Biochemist: The target is large ribosomal subunit protein bL25: MKSIAISGSPRENVGKRDAKELRYEGKVPAVLYGGDTQTHFAVSAADLKPVIYTPEVHFIDLEVAGVKSQAIIQDTQFHPVTDQLLHVDFLLLNESKPITMEIPVLLTGTSPGVKTGGKLVQKLRKLRVKGLPKDHLDNVEVSIETLEVGKSVKVSEITLPNLTITNAPEDTIVSVTTSRALRQAEQEAAASGKK

The starting minibinder is: GLKERVEKTKQEVKDLGEEVKKSGKGSFMDMMFVFMFKEMLKELMKEAKEKKDKELIMRVMMLLKRIEMIKMEKMPQMRRMRRMRRMMGMPH

Predicted structure:
């Protein structure tokens, strides 16, 4: 799992007006929870940008007031119009405690169904994965090399070492469907040959 | 080519919208994909405008609107703001 170092400054005031002031200064209010206490702090928005506005997953090597810890981003709040990051929830990692993360799917290979005119449809771009922090992956690779038209890859077909996928096993990750042009060609061929 | 990239992105935005509807609670990862596609569409818009391709400009504009609608399904604060404007009797 990739990690990024982020530093924060402790907050003395956690009021609504103080949060607005921090944002005008280019900082984002945040909380670290999952330990014995909650820590409220502020982080530069610029430092958060590489780990927030990307589907790539990271562990965060967090330092607040000299205290170092490792965390994941568990939740965020965005302004509905400007997309400004308003607040971040960090969950403290414990090497002995399993965590559930959303891990992006990486499709690998080339689908023979797509080569013959089928349409690739990705139903799940991420999977919910539970396991210890040391066992987590940056992405889940899913091969499409066997996908012909009408075929799919389901969650049940994916096995990860020391990790459990918590999505429903019958859910489709990716499939190749017929296209309108392919169906029309098949209908025209069937009509011609039926005499 | 630019046309092929726009068509690929159109399918991907459609697929994302369907996944977001099924996810239920606001997924942090869903929002990250929304932002990624929004940036990709802005780049496609810049390229379509440079080529002065009016049809591609319209297609990308429709996709930008679609990705914004997907975002709004995960941000109920925007729904409350629309309801408040109606309650205050604001003109159309």
């Amino acid at each position: 799992m990739k990690s990024i170092a982020i530093s924060g400054s402790p907050r003395e005031n956690v009021g609504k007006r103080d949060a607005k002031e921090l944002r005008y200064e280019g900082k984002v209010p945040a909380v670290l929870y999952g330990g014995d206490t909650q820590t409220h702090f502020a982080v530069s928005a610029a430092d958060l940008k590489p780990v927030i506005y990307t589907p790539e997953v990271h562990f965060i090597d967090l330092e607040v007031a000299g205290v170092k810890s490792q965390a994941i981003i568990q939740d965020t709040q965005f302004h509905p119009v400007t997309d400004q990051l308003l607040h971040v929830d960090f969950l403290l990692l414990n090497e002995s405690k399993p965590i559930t993360m959303e891990i992006p799917v990486l499709l690998t290979g080339t689908s023979p169904g797509v080569k013959t005119g089928g349409k690739l449809v990705q139903k799940l771009r991420k999977l919910r994965v539970k396991g210890l922090p040391k066992d987590h992956l940056d992405n889940v690779e899913v091969s499409i090399e066997t996908l012909e038209v009408g075929k799919s890859v389901k969650v049940s077909e994916i096995t990860l070492p020391n990790l459990t996928i918590t999505n429903a096993p019958e859910d489709t990750i990716v499939s190749v469907t017929t296209s309108r042009a392919l169906r029309q060609a098949e209908q025209e061929a069937a009509a011609s040959g039926k005499k | 080519g630019l046309k092929e990239r726009v068509e690929k992105t159109k399918q991907e935005v459609k697929d994302l919208g369907e996944e977001v509807k099924k996810s239920g609670k606001g997924s942090f990862m869903d929002m990250m994909f929304v932002f990624m596609f929004k940036e990709m569409l802005k780049e496609l818009m810049k390229e379509a405008k440079e080529k002065k391709d009016k049809e591609l400009i319209m297609r990308v504009m429709m996709l930008l609107k679609r990705i914004e609608m997907i975002k709004m399904e995960k941000m109920p604060q925007m729904r409350r703001m629309r309801r408040m404007r109606r309650m205050m009797g604001m003109p159309h």

Where do they meet?

Structural biologist: The binder's second helix lies against target I52, Y53, P55 and F78. Its first helix follows target K119 to K126, and its third reaches the loop around target P80. These structures and all the binding outcomes are predictions, with no experimental measurements behind them.

Biochemist: Is D15→L in the binder a favourable substitution?

Structural biologist: No, it is predicted to be strongly unfavourable. D15, in the first helix, hydrogen-bonds to the backbone of target Q122. A leucine side chain cannot do that, and this design has no reliable placement on the target. The start remains our reference.

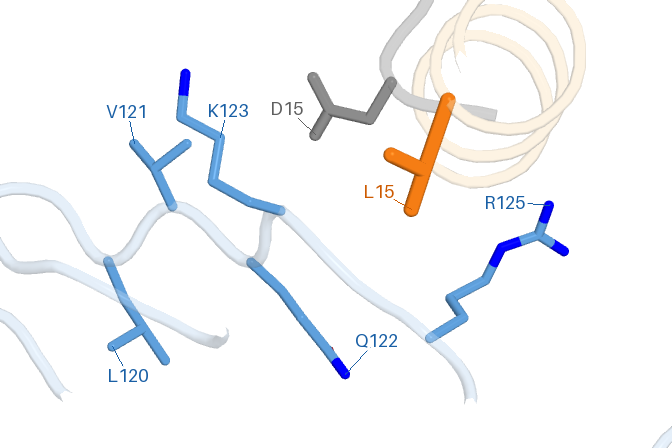
D15→L near target Q122 and K123, with the old side chain gray, the new one orange and target residues blue. Only one of the repeated predictions is pictured each time, with dashes for its possible hydrogen bonds; the discussion ignores those that don't recur across predictions.

Biochemist: Does D15→N + F37→R + M75→Y give a stronger binder, a weaker one, or no change?

Structural biologist: A weaker one, as modelled. N15 loses the bond to target Q122, R37 puts a positive charge beside target R125 where phenylalanine packed, and Y75 keeps target F78 but loses P80. The binder shifts, taking its M29 and F33 off target P55. No single substitution can be blamed.

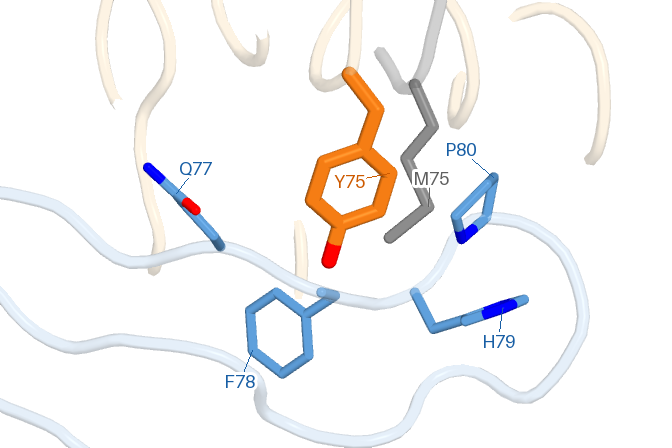
M75→Y with target Q77, F78, H79 and P80.

Biochemist: Does M78→Y make the binder less effective?

Structural biologist: No, it is predicted to be more effective, and becomes the reference. The contacts don't explain why: this third-helix methionine rests on target P80 and V81, while tyrosine finds no lasting partner in this design.

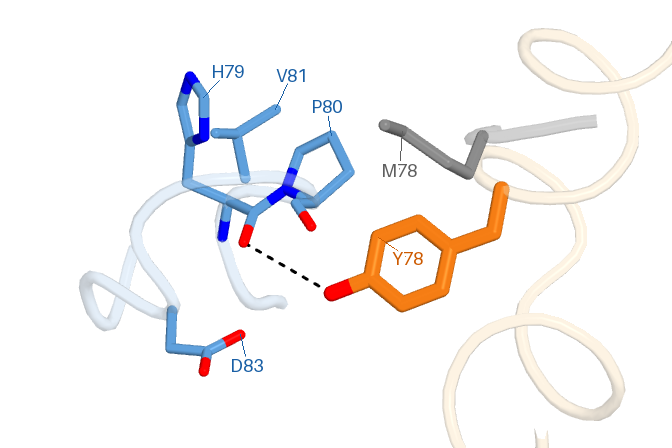
M78→Y with target H79, P80, V81 and D83.

Biochemist: Is the effect of F28→L on affinity positive, negative or null?

Structural biologist: Negative, by prediction. In the second helix, F28 spans target I52, I73 and T76. Leucine reaches only T76, and binder M32 loses target Y53 and F78. The smaller side chain probably fills this patch less well, at least alongside M32.

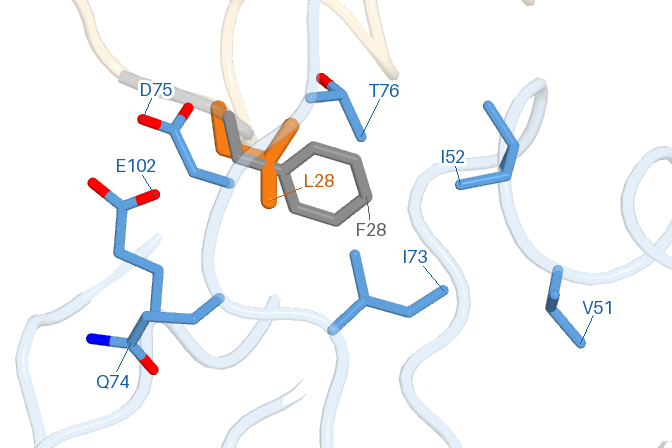
F28→L with target I52, I73 and T76.

Biochemist: Is E12→L favourable?

Structural biologist: No, predicted binding is far worse. Glutamate and leucine both only graze target R125 from the first helix, so direct contacts don't account for it. Losing a negative charge near that arginine may matter.

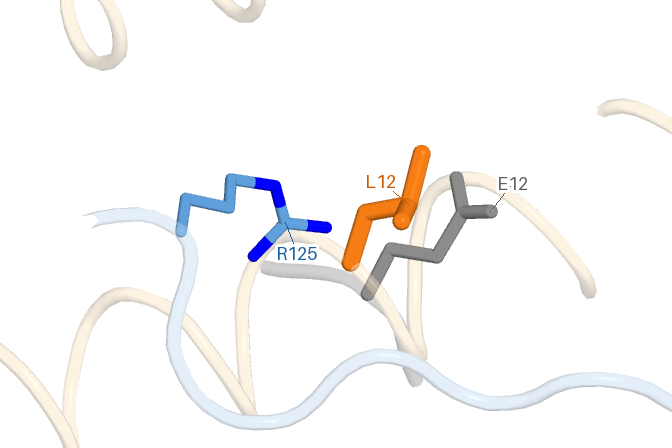
E12→L near target R125, with the old binder laid onto the new pose.

Biochemist: How would you classify M32→Q: stronger, weaker or unchanged?

Structural biologist: Stronger, in the prediction. M32, in the second helix, lies against target I52 through P55 and F78. Glutamine still touches T54 and P55, and hydrogen-bonds to the target backbone at V51, T54 and E56. Its amide apparently satisfies polar groups that methionine cannot. Binder D15 also gains target V121, and binder M29 trades target P55 for P104. The reference now carries Q32 and Y78.

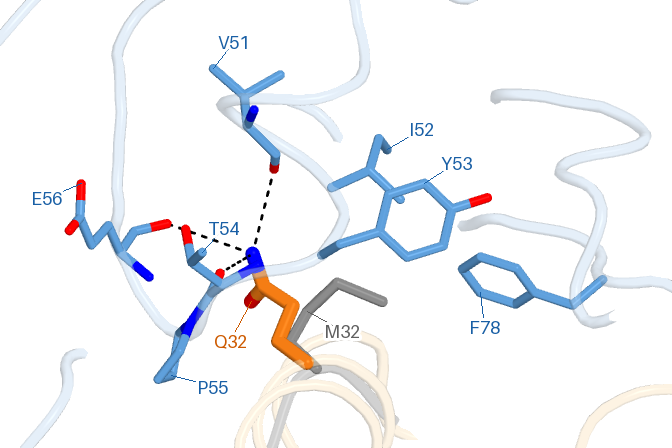
M32→Q with target V51, T54, P55 and E56.

Biochemist: Does Q11→I + F35→R + R86→K make it less effective?

Structural biologist: Yes, it is expected to bind far less well. I11 still touches target K119, and R35 keeps target Y53 and F78 while forming a salt bridge with D83. But K86 loses arginine's hold on target H87, and binder D15 lets go of target V121 and Q122. New contacts elsewhere evidently don't compensate, and the substitutions' effects can't be separated.

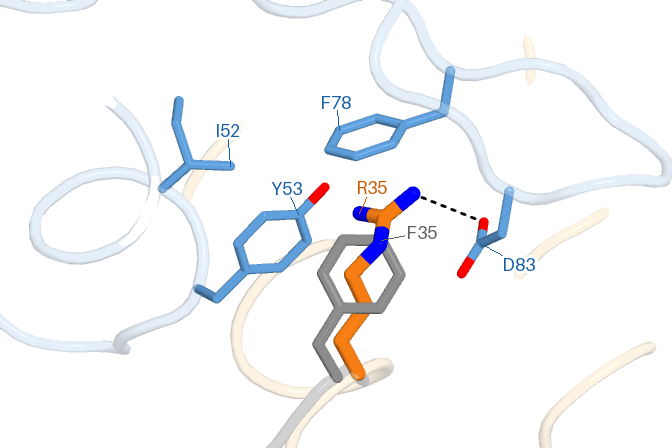
F35→R with target I52, Y53, F78 and D83.

Biochemist: Is the reversal, Y78→M, favourable?

Structural biologist: It is computed to be neutral, so Y78 stays. In the current reference, tyrosine hydrogen-bonds to target D75 and T76, whereas methionine makes no persistent contact. Those bonds seem to add little here.

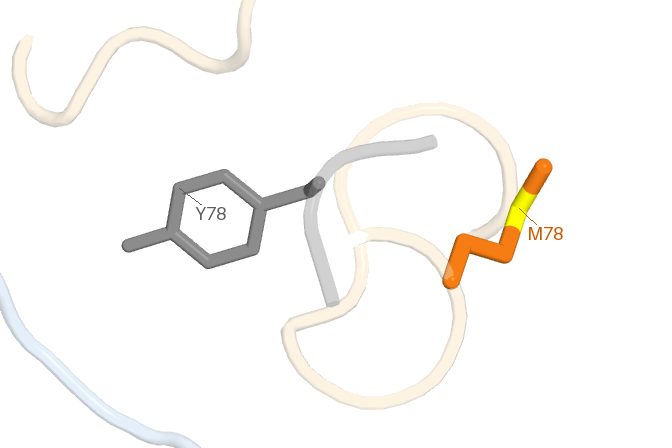
Y78→M, with the old binder laid onto the new pose.

Biochemist: Stronger, weaker or no change for E39→M?

Structural biologist: No change is predicted, and the reference stands. Neither side chain engages the target steadily from this second-helix position, which may explain the tolerance.

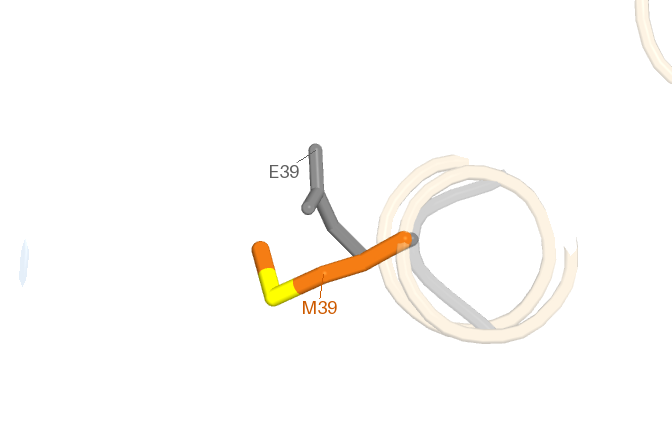
E39→M, with no target residue close enough to draw.

Biochemist: Is the binder less effective with D30→M + M36→Q + M72→Q?

Structural biologist: Yes, far less by prediction, and no dependable bound arrangement emerges. In the reference, D30 forms a salt bridge with target K126, M36 rests on target P55, and M72 just brushes target P80. Losing the charge pair or the nonpolar cover on P55 could be responsible, but neither is isolated.

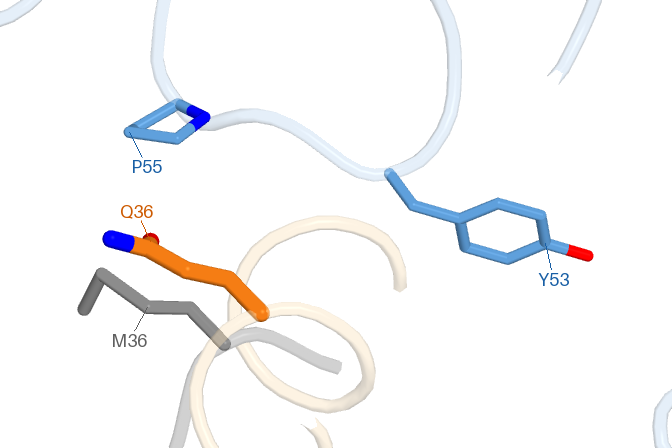
M36→Q with target Y53 and P55.

Biochemist: Is the effect of K10→E positive, negative or null?

Structural biologist: Null, as computed, so the reference keeps K10. The charge reverses at a first-helix position where neither residue has a regular partner on the target.

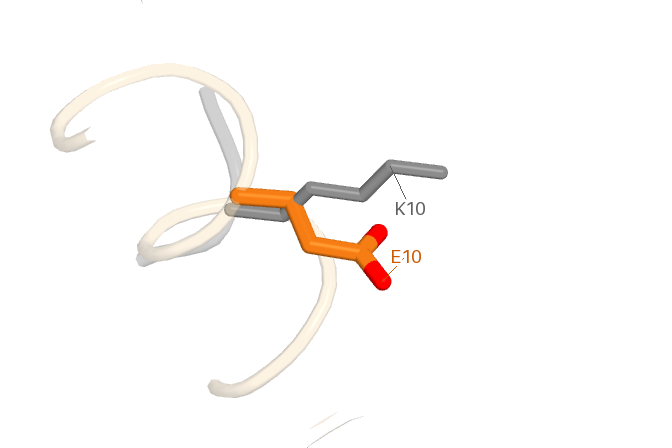
K10→E, with no target residue close enough to draw.

Biochemist: Would you call F33→R favourable?

Structural biologist: No, it is predicted to be highly unfavourable. F33, in the second helix, lies against target P55 and R125, and with arginine the binder cannot be placed confidently. A ring suits proline and the flat end of an arginine, whereas another positive charge probably repels R125.

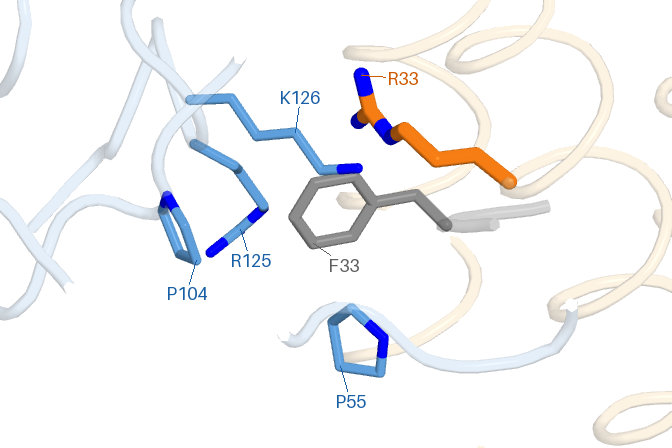
F33→R with target P55, P104, R125 and K126.

Biochemist: Where does R82→K fall: stronger, weaker or unchanged?

Structural biologist: Unchanged in predicted binding, so R82 stays. From the third helix, arginine lies along target D75, T76 and Q77 and hydrogen-bonds to the T76 backbone. Lysine keeps the charge without holding those contacts, suggesting they are dispensable.

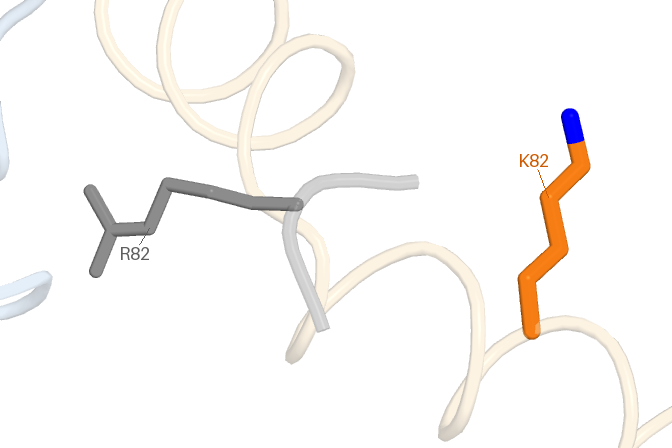
R82→K, with the old binder laid onto the new pose.

Biochemist: Does F28→L + Q32→K + H92→Q make the binder less effective?

Structural biologist: No, it is modelled as about equally effective, and the reference stands. L28 gives up target I52 and I73, keeps T76 and gains F78. K32 hydrogen-bonds to the target backbone at V51 and E56 and touches I52, while binder position 92 has no stable contact either way. Since F28→L alone is predicted to weaken binding alongside M32, its cost may depend on its neighbours.

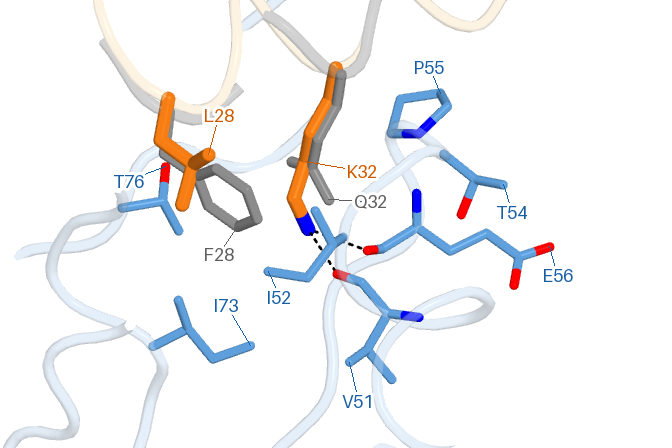
Q32→K + F28→L with target V51, I52, E56, I73 and T76.

Biochemist: Is K10→E + K74→L + Y78→M positive, negative or null for affinity?

Structural biologist: Positive, by prediction, and all three enter the reference. Binder positions 10 and 74 have no steady target contact before or after, and M78 only skims target D75 and T76, where tyrosine made hydrogen bonds. Binder Q32 also loses its bond to target E56, and binder E19 its packing against target R125, so the contacts don't explain the gain. K10→E and Y78→M are each neutral alone, which points to K74→L or to the combination.

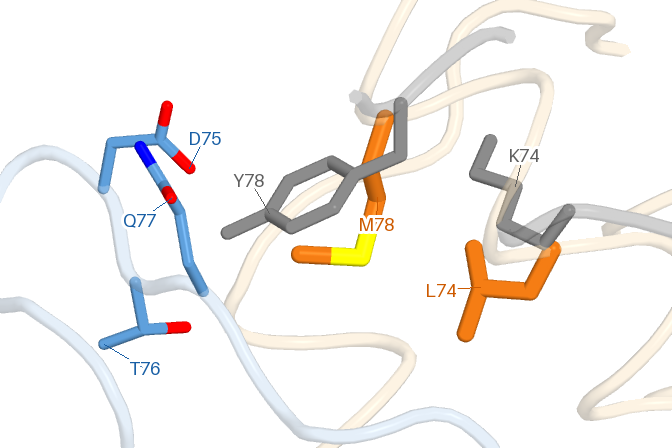
Y78→M + K74→L with target D75, T76 and Q77.

Biochemist: Is Q11→N favourable?

Structural biologist: It is predicted to be neutral, so Q11 stays. Glutamine leans on target K119, which the shorter asparagine hardly reaches. Elsewhere in the first helix, binder K14 comes near the like-charged K119, while binder E19 gains packing against target K123 and R125.

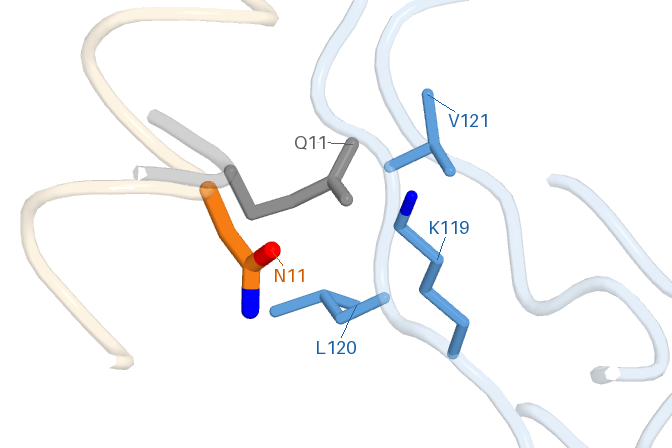
Q11→N with target K119, L120 and V121.

Biochemist: Which design comes out best overall?

Structural biologist: The one carrying K10→E + M32→Q + K74→L, with position 78 back at methionine. It is predicted to bind far better than the start, with a confidently modelled interface: GLKERVEKTEQEVKDLGEEVKKSGKGSFMDMQFVFMFKEMLKELMKEAKEKKDKELIMRVMMLLKRIEMIKMELMPQMRRMRRMRRMMGMPH

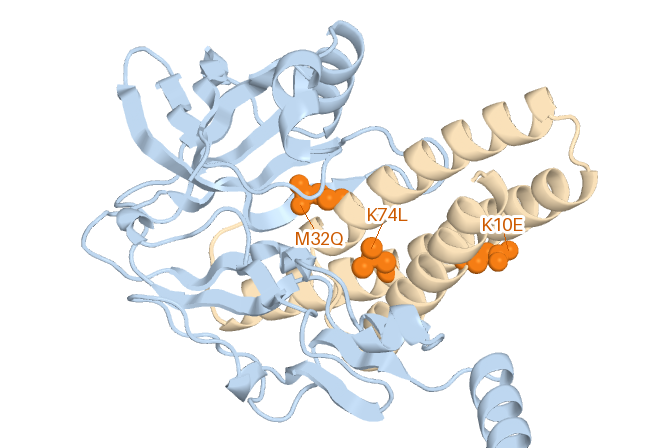
The whole final complex, with the target pale blue, the binder pale orange and side chains that differ from the start as orange spheres.

Biochemist: So what does this target want from a binder?

Structural biologist: The predictions favour a largely nonpolar second helix: F28 against target I52 and I73, F33 and M36 against target P55, and M31 and F35 against target F78, joined by the third helix's M75. Within that face, binder position 32 does well with a long polar side chain, such as glutamine, that can hydrogen-bond to the target backbone.

Around this core, they favour acidic residues facing the target's basic stretch: E12 near target R125, D15 at the backbone of target Q122, and E19 and D30 paired with target K126. Binder K38 and K71 pair with target D83, though no design varies them. Binder positions 10, 11, 39 and 82 tolerate the single substitutions seen here, and the preference at 78 depends on context.

The predictions argue against leucine in place of the acids at binder positions 12 and 15, against shrinking F28 on its own, and against putting a positive charge beside target R125.